The target was a plasmid stabilization protein, or possibly one domain of it. Its site comprised an exposed β-strand, a helical face of mixed hydrophobic and charged residues, and a neighbouring loop and strand.

Target sequence: MPQVIVTEDAAQGLERCRQFLAAKAPEAAKRAGQAIERQFLLLETAPDIGRPFPEMPELRELVIAFGDSGYVALYHHEPTADAVYVLAFRHQKEAGN

Starting minibinder: SILRIIIIRGGKEEEIVNEYSIEDILEALRELLEAIEKSDESAEEKLDMFDNIRDIMIRALGEKYADDIERLVSEFKARV

Computed backbone of the complex, before any changes:
């Protein structure tokens, strides 16, 4: 099973999203963090679960909903390294297309 | 089973280790299906995503859990 690696850019995105939600709804921020953690379990279990990212099809995106908010994790599954690299994490509005 | 996550901050690696069960995986699957159901995608796209996710998860977890996966996916397909 691949190791899940969260890059610096993705970690910064996670912290931004956590801080934004915590300022508005602290209990919701805790539950969102747990839900996001559980989604990383899917990446370890089934690394191809995400939809191919249109601009760079070797990348995939995983949609995470929480309450009225949606989040997107952009990631790359590298079979030769037995790893999944989470490259970016952002609010779905930020992903804005 | 054990989930190990490496987080890179300031050029350093931080490690988070959690134990998980099949129930945690199925809950994560439910949360993914719910996220798709609530998304702005068309009904056709949602149903296509549900079918693809079902196939991927059955392949990943094996036939032992195929009925559980199928039942869960069917629940969300009925909502579209």
């Amino acid at each position: 099973m691949p190791q899940v690696i969260v890059t610096e850019d993705a970690a910064q995105g996670l912290e931004r999203c956590r801080q934004f939600l915590a300022a508005k709804a602290p209990e919701a921020a805790k539950r969102a963090g747990q839900a996001i953690e559980r989604q990383f379990l899917l990446l370890e279990t089934a690394p191809d679960i995400g939809r191919p990212f249109p601009e760079m099809p070797e990348l995939r995106e995983l949609v995470i909903a929480f309450g009225d908010s949606g989040y997107v994790a952009l990631y790359h599954h590298e079979p030769t390294a037995d790893a999944v690299y989470v490259l970016a994490f952002r609010h779905q509005k930020e992903a804005g297309n | 089973s054990i989930l190990r996550i490496i987080i890179i901050r300031g050029g350093k690696e931080e490690e988070i280790v959690n134990e998980y069960s099949i129930e945690d995986i199925l809950e994560a699957l439910r949360e993914l299906l719910e996220a798709i159901e609530k998304s702005d995608e068309s009904a056709e796209e949602k149903l296509d995503m549900f079918d693809n996710i079902r196939d991927i998860m059955i392949r990943a977890l094996g036939e032992k859990y195929a009925d559980d996966i199928e039942r869960l996916v069917s629940e969300f397909k009925a909502r579209v």

The binder's first strand paired with the target backbone at Val4 and Val6, while its helices covered target Leu41, Leu42, Thr45 and Ile49. Each step made substitutions in the binder, starting from the best design so far. All structures, and every gain, loss or lack of change, were computed rather than measured.

The model suggested that Ile25→Leu with Leu29→Val, both in the first helix, left affinity about where it was. Position 25 still rested on target Leu41 and Thr45, and position 29 still only grazed target Leu42, consistent with a conservative exchange. Neither was kept.

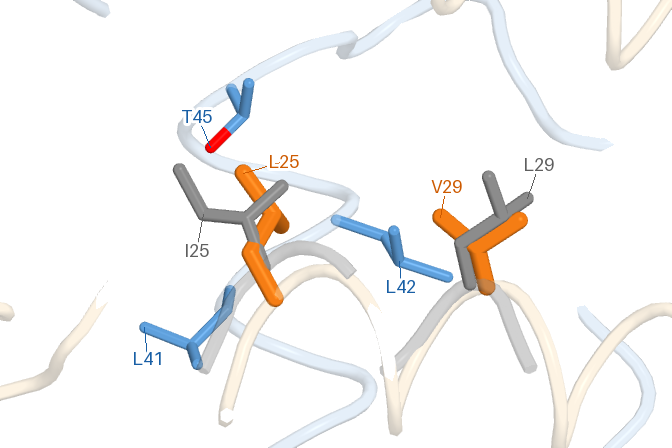
Ile25→Leu and Leu29→Val beside target Leu41, Leu42 and Thr45, with old side chains gray, new ones orange and target residues blue. Here and below, any dashes link polar atoms that lie close in one sampled model; the text counts only contacts that most of the models share.

Against the starting design, Tyr20→Trp in the second strand with Ile53→Val in the second helix sharply lowered predicted affinity. Tryptophan retained target Leu41 and reached Met1, but lost tyrosine's hydrogen bond to Glu44, while valine still met target Ile49. Binder Glu27 also lost its salt bridge to target Arg38. Either substitution could have been responsible.

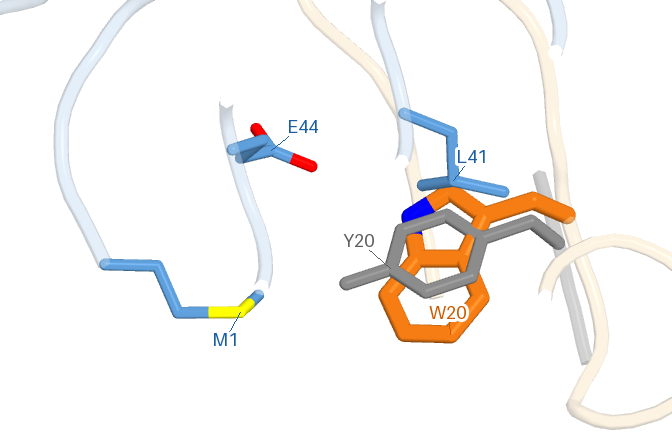
Tyr20→Trp with target Met1, Leu41 and Glu44.

For Ile6→Arg, Ile8→Glu and Ile53→Tyr, the computed binding verdict was strongly unfavorable. The binder could no longer be placed reliably. Its isoleucines at 6 and 8 had paired with the target strand, so replacing these strand-favoring residues with charged ones may have disturbed the pairing, although tyrosine might also have crowded target Ile49.

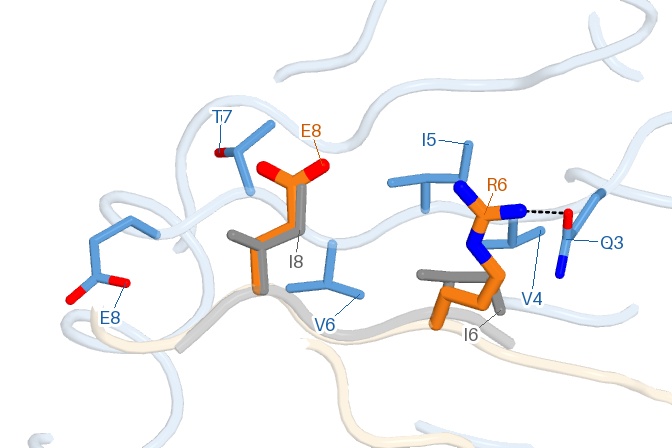
Ile6→Arg and Ile8→Glu along target residues Gln3 to Glu8.

The expected effect on affinity of Ile8→Leu alone was negligible. Leucine preserved the backbone hydrogen bonding to target Val6 and the contact with Thr7, and added packing against target Ile5. Elsewhere, binder Glu27 lost its salt bridge. The substitution was not retained.

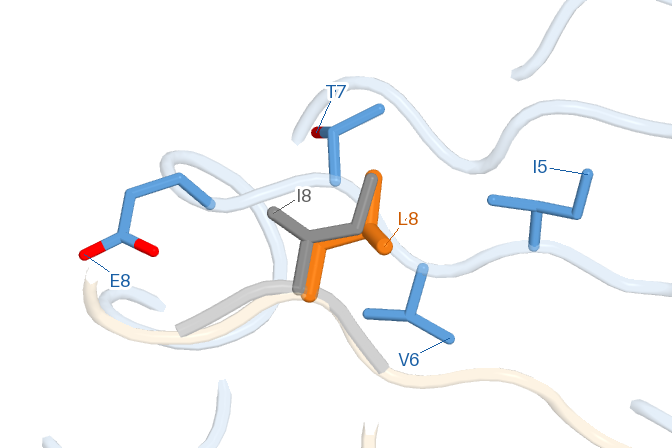
Ile8→Leu with target Ile5, Val6, Thr7 and Glu8.

According to the model, Arg9→Gln at the end of the first strand left affinity essentially unchanged. Arginine had only brushed target Glu8 and Ala11. Glutamine settled against Ala11, but this peripheral contact brought no evident advantage, and the starting design stood.

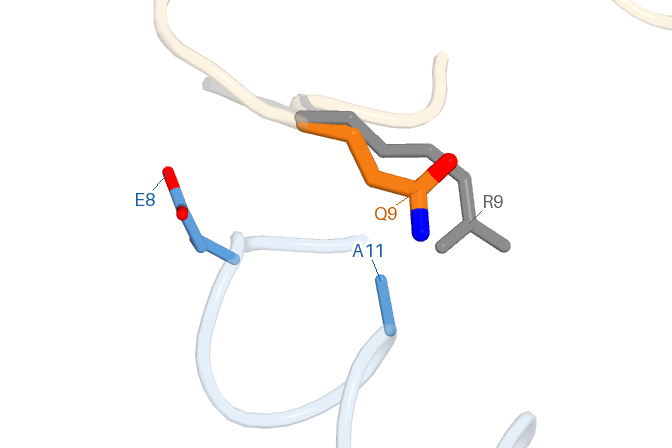
Arg9→Gln near target Glu8 and Ala11.

From the same baseline, Asp24→Phe in the first helix greatly reduced predicted affinity. Aspartate had lain at the margin of target Arg38 and Leu41, and phenylalanine merely skimmed Leu41, while binder Ile25 lost contact with target Thr45. These small changes did not explain so large a loss.

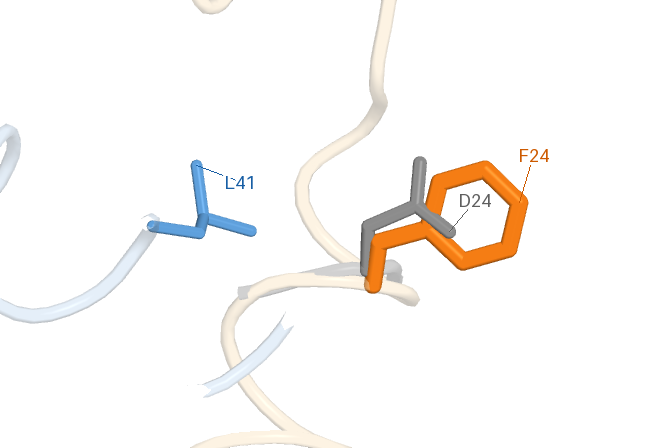
Asp24→Phe beside target Leu41.

On Asp24→Gln with Glu31→Tyr, the modelled verdict on binding was again strongly unfavorable, and no dependable bound arrangement emerged. Binder Glu31 had formed a salt bridge with target Arg38 that a neutral tyrosine could not supply, but its share of the loss could not be separated from that of position 24.

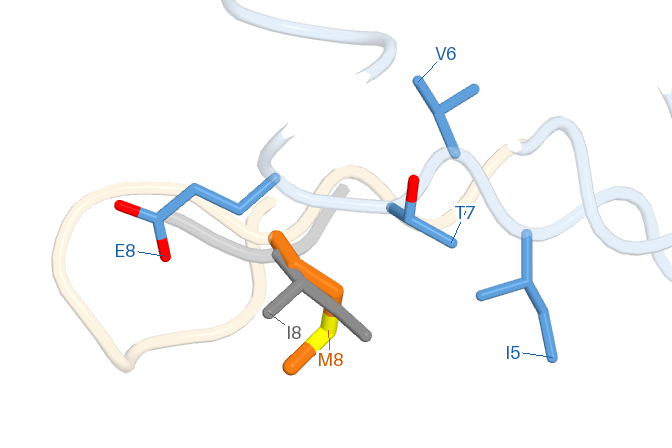
Glu31→Tyr with target Ala35, Arg38 and Gln39.

The predicted effect of combining Ile8→Met, Ala28→Ile and Ala35→Met was severely detrimental, and the binder's placement became uncertain. In its first helix, Ala28 had fitted against target Arg38 and Leu42, and Ala35 against target Val63 and Ala65. Larger side chains may have held that helix away, though the strand substitution could have contributed.

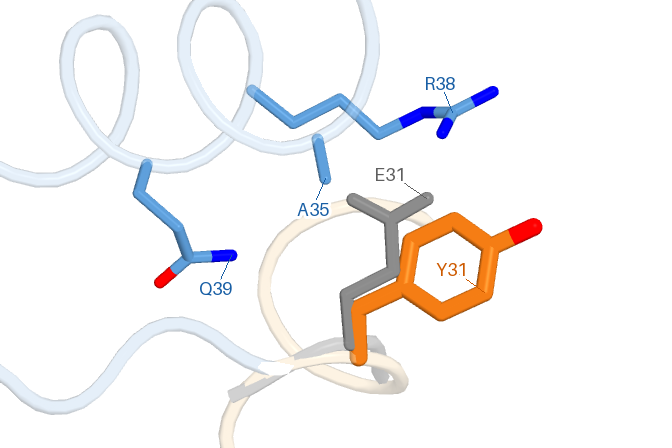
Ile8→Met beside target residues Ile5 to Glu8.

The model indicated that Leu3→Phe, Ile5→Pro and Leu32→Lys left affinity far lower than before. Binder Phe3 found no stable partner, Pro5 lost the packing on target Phe40, and contacts further along the strand disappeared. Proline lacks an amide hydrogen and plausibly distorted that strand. Binder Lys32 gave up target Ile49 and Leu62 but hydrogen-bonded to the Val63 backbone.

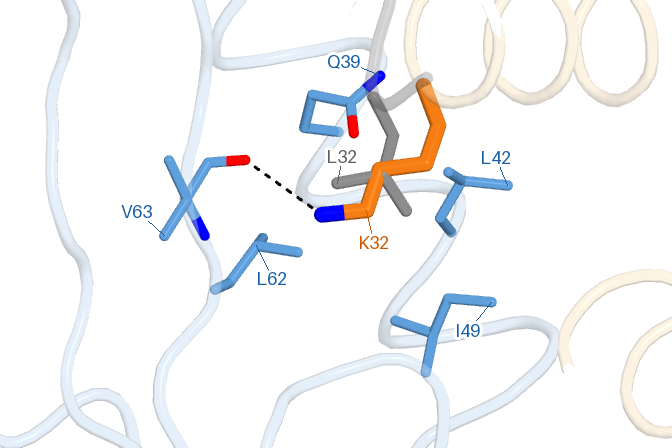
Leu32→Lys among target Gln39, Leu42, Ile49, Leu62 and Val63.

Relative to the starting sequence, still the best design so far, Asn18→Arg raised predicted affinity. This second-strand asparagine had scarcely reached target Glu37, whereas the longer, positively charged arginine formed a salt bridge with it. That pairing was the likely source of the gain, and Arg18 was carried forward.

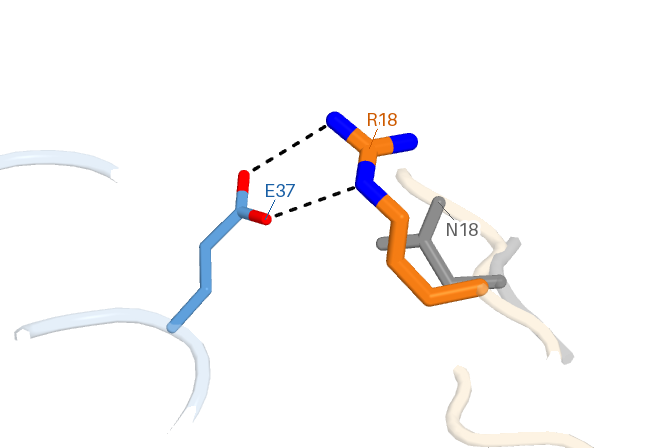
Asn18→Arg opposite target Glu37.

For Leu3→Arg with Ala60→Ile, the computed binding verdict was unfavorable. Arginine kept target Leu41, reached Met1 and formed a salt bridge with Glu44, while isoleucine in the second helix stayed on target Thr45. The contacts offered no clear reason for the decline, and both substitutions were discarded.

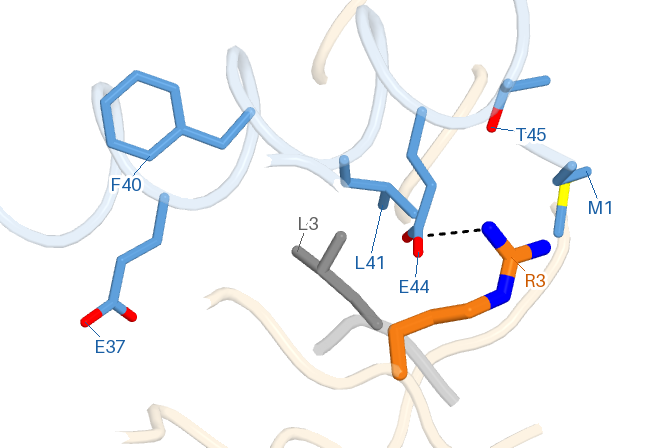
Leu3→Arg with target Met1, Phe40, Leu41 and Glu44.

From Glu27→Gln in the first helix, no appreciable effect on affinity was expected. Glutamine lay against target Arg38 as glutamate had, but without the salt bridge, suggesting that this charge pair contributed little. The best design so far kept its glutamate.

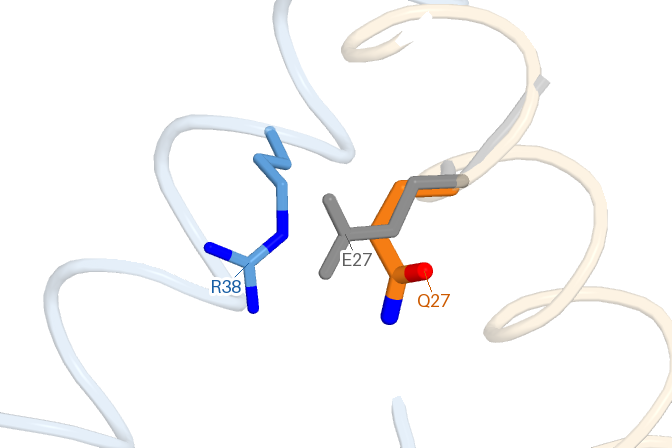
Glu27→Gln beside target Arg38.

The model suggested that Glu41→Arg, in the loop between the binder's helices, left affinity much as it was. A salt bridge with target Arg51 gave way to neighbouring positive charges, perhaps tolerated because solvent screened them. The substitution was not adopted.

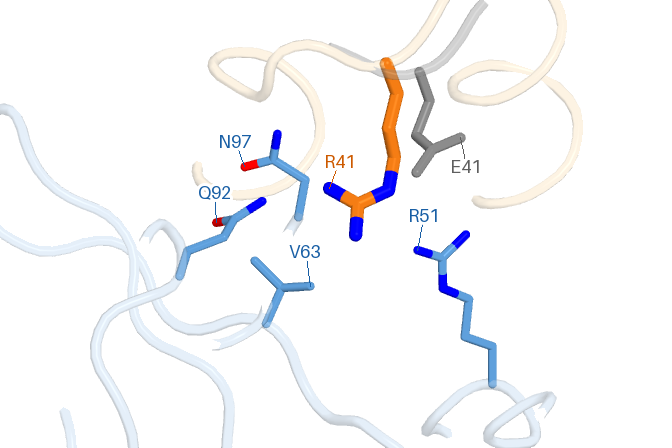
Glu41→Arg near target Arg51, Val63 and Gln92.

With the Arg18 design as the baseline, Leu3→Phe, Leu32→Asn and Ile56→Val increased predicted affinity. Phenylalanine added target Val4 and Phe40 to leucine's contacts with Leu41 and Glu44, filling out a largely hydrophobic patch. Asparagine traded packing on target Ile49 and Leu62 for a hydrogen bond to the Val63 backbone, and valine touched target Asp48 as well as Ile49. Binder Glu45 and Met49 also engaged target Arg51. All three substitutions were kept, although none could be credited alone. The earlier loss involving Phe3 therefore probably depended on the accompanying proline or lysine.

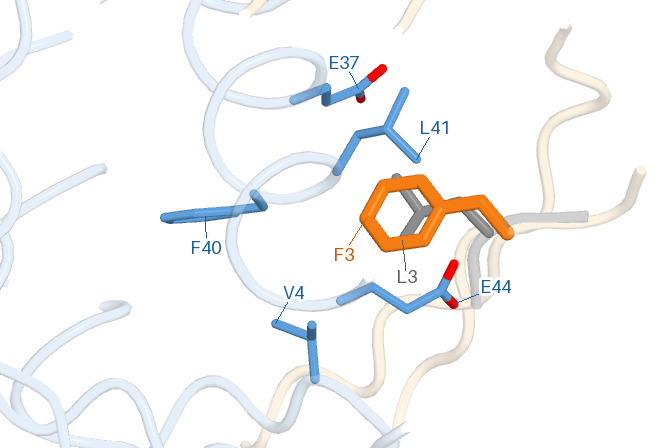
Leu3→Phe among target Val4, Phe40, Leu41 and Glu44.

In the case of Ile8→Arg with Asp24→Glu, the predicted binding verdict was unfavorable. Arginine kept the strand contacts and added backbone hydrogen bonding to target Glu8, while glutamate remained at the fringe of target Leu41. Binder Arg4 lost its backbone hydrogen bond to target Gln3, but the cause of the decline remained unclear.

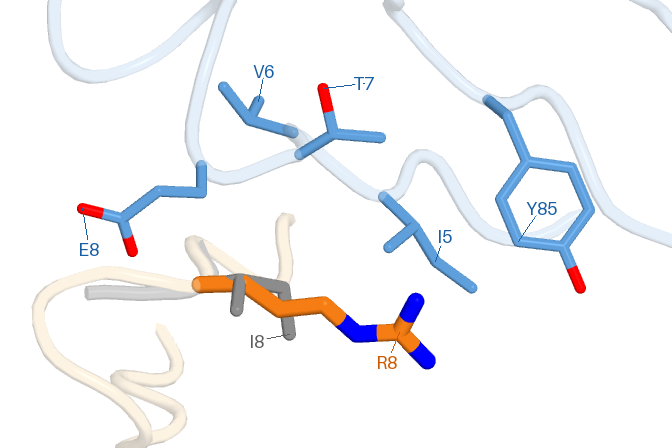
Ile8→Arg with target residues Ile5 to Glu8 and Tyr85.

The computed effect of Ile8→Leu, now in the updated design, was again neutral. Both isomers lay against target Ile5 and Thr7 and paired with the Val6 backbone, so they appeared interchangeable here. Isoleucine stayed.

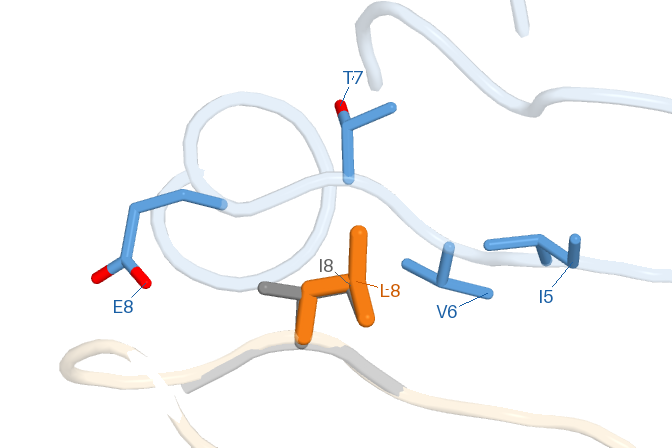
Ile8→Leu alongside target Ile5, Val6 and Thr7.

In the model, Ala28→Asp left affinity far lower than before. Aspartate gained a salt bridge with target Arg38, but binder Ile25, Val56 and Met57 lost their respective contacts with target Thr45, Ile49 and Leu42. A larger, charged group at this close approach probably disturbed the seating of both helices.

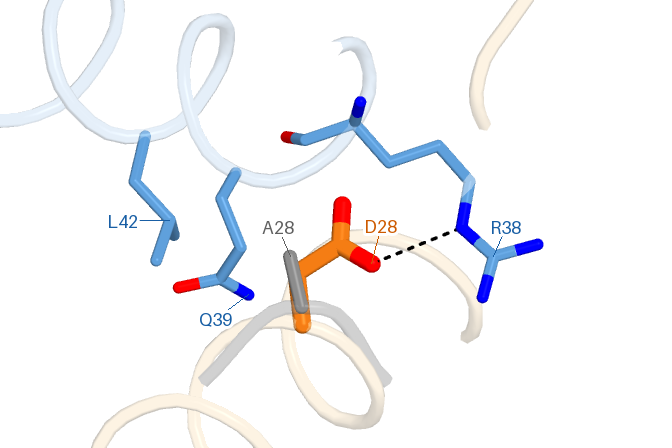
Ala28→Asp with target Arg38, Gln39 and Leu42.

Compared with the best design so far, Glu27→Gln with Ala28→Gly raised predicted affinity, and both were retained. Position 27, already without its salt bridge, still rested on target Arg38. Glycine shed alanine's packing on target Arg38 and Leu42 but kept the backbone hydrogen bond to Gln39. Since Glu27→Gln had been neutral in an earlier step, reduced bulk at 28 was the likelier cause, though glycine was never tested alone.

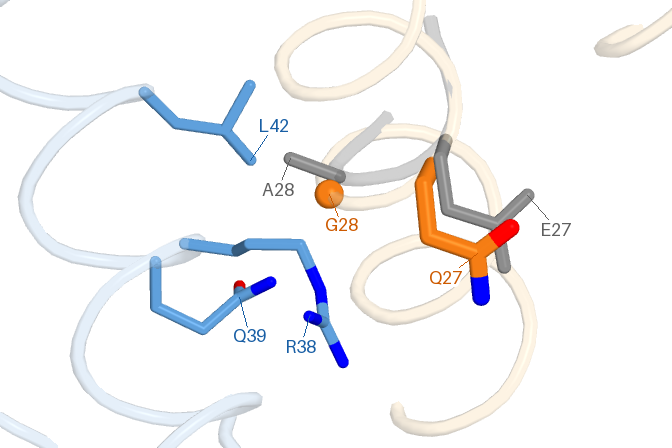
Ala28→Gly and Glu27→Gln beside target Arg38, Gln39 and Leu42.

The best design overall carried Leu3→Phe, Asn18→Arg, Glu27→Gln, Ala28→Gly, Leu32→Asn and Ile56→Val. It was predicted to bind far better than the start, with a confidently modelled interface.

Final sequence: SIFRIIIIRGGKEEEIVREYSIEDILQGLRENLEAIEKSDESAEEKLDMFDNIRDVMIRALGEKYADDIERLVSEFKARV

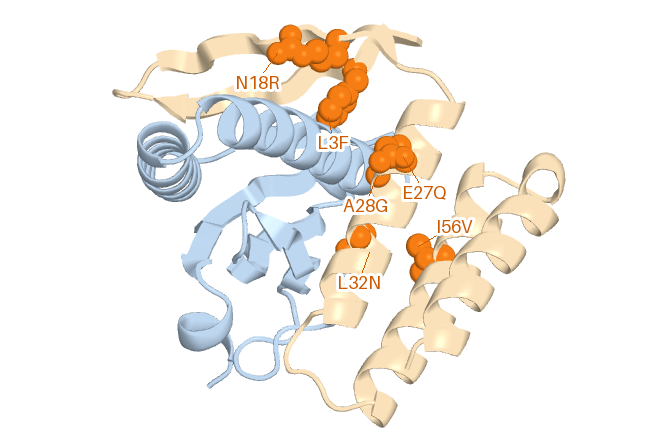
The final complex, with the target pale blue, the binder pale orange and side chains that differ from the start as orange spheres.

Taken together, the predictions favored a binder strand paired with target Val4 and Val6, with aliphatic residues at binder positions 5 to 8 and phenylalanine at 3 facing target Phe40 and Leu41. Arginine at 18, opposite target Glu37, was the only gain isolated to a single substitution. In the first helix, they favored a minimal residue at 28 and, alongside Phe3 and Val56, an asparagine at 32 that reached the target backbone. Hydrophobic side chains at binder positions 25, 53, 56 and 57 covered target Leu41, Leu42 and Ile49, while the charge pairs at 27 and 41 appeared dispensable. The predictions argued against aspartate at 28 and phenylalanine at 24. Less certainly, because the substitutions came in combinations, they also disfavored proline or added charge at the strand's hydrophobic positions, extra bulk at 35 or 60, and any tested replacement of binder Tyr20, Asp24 or Glu31.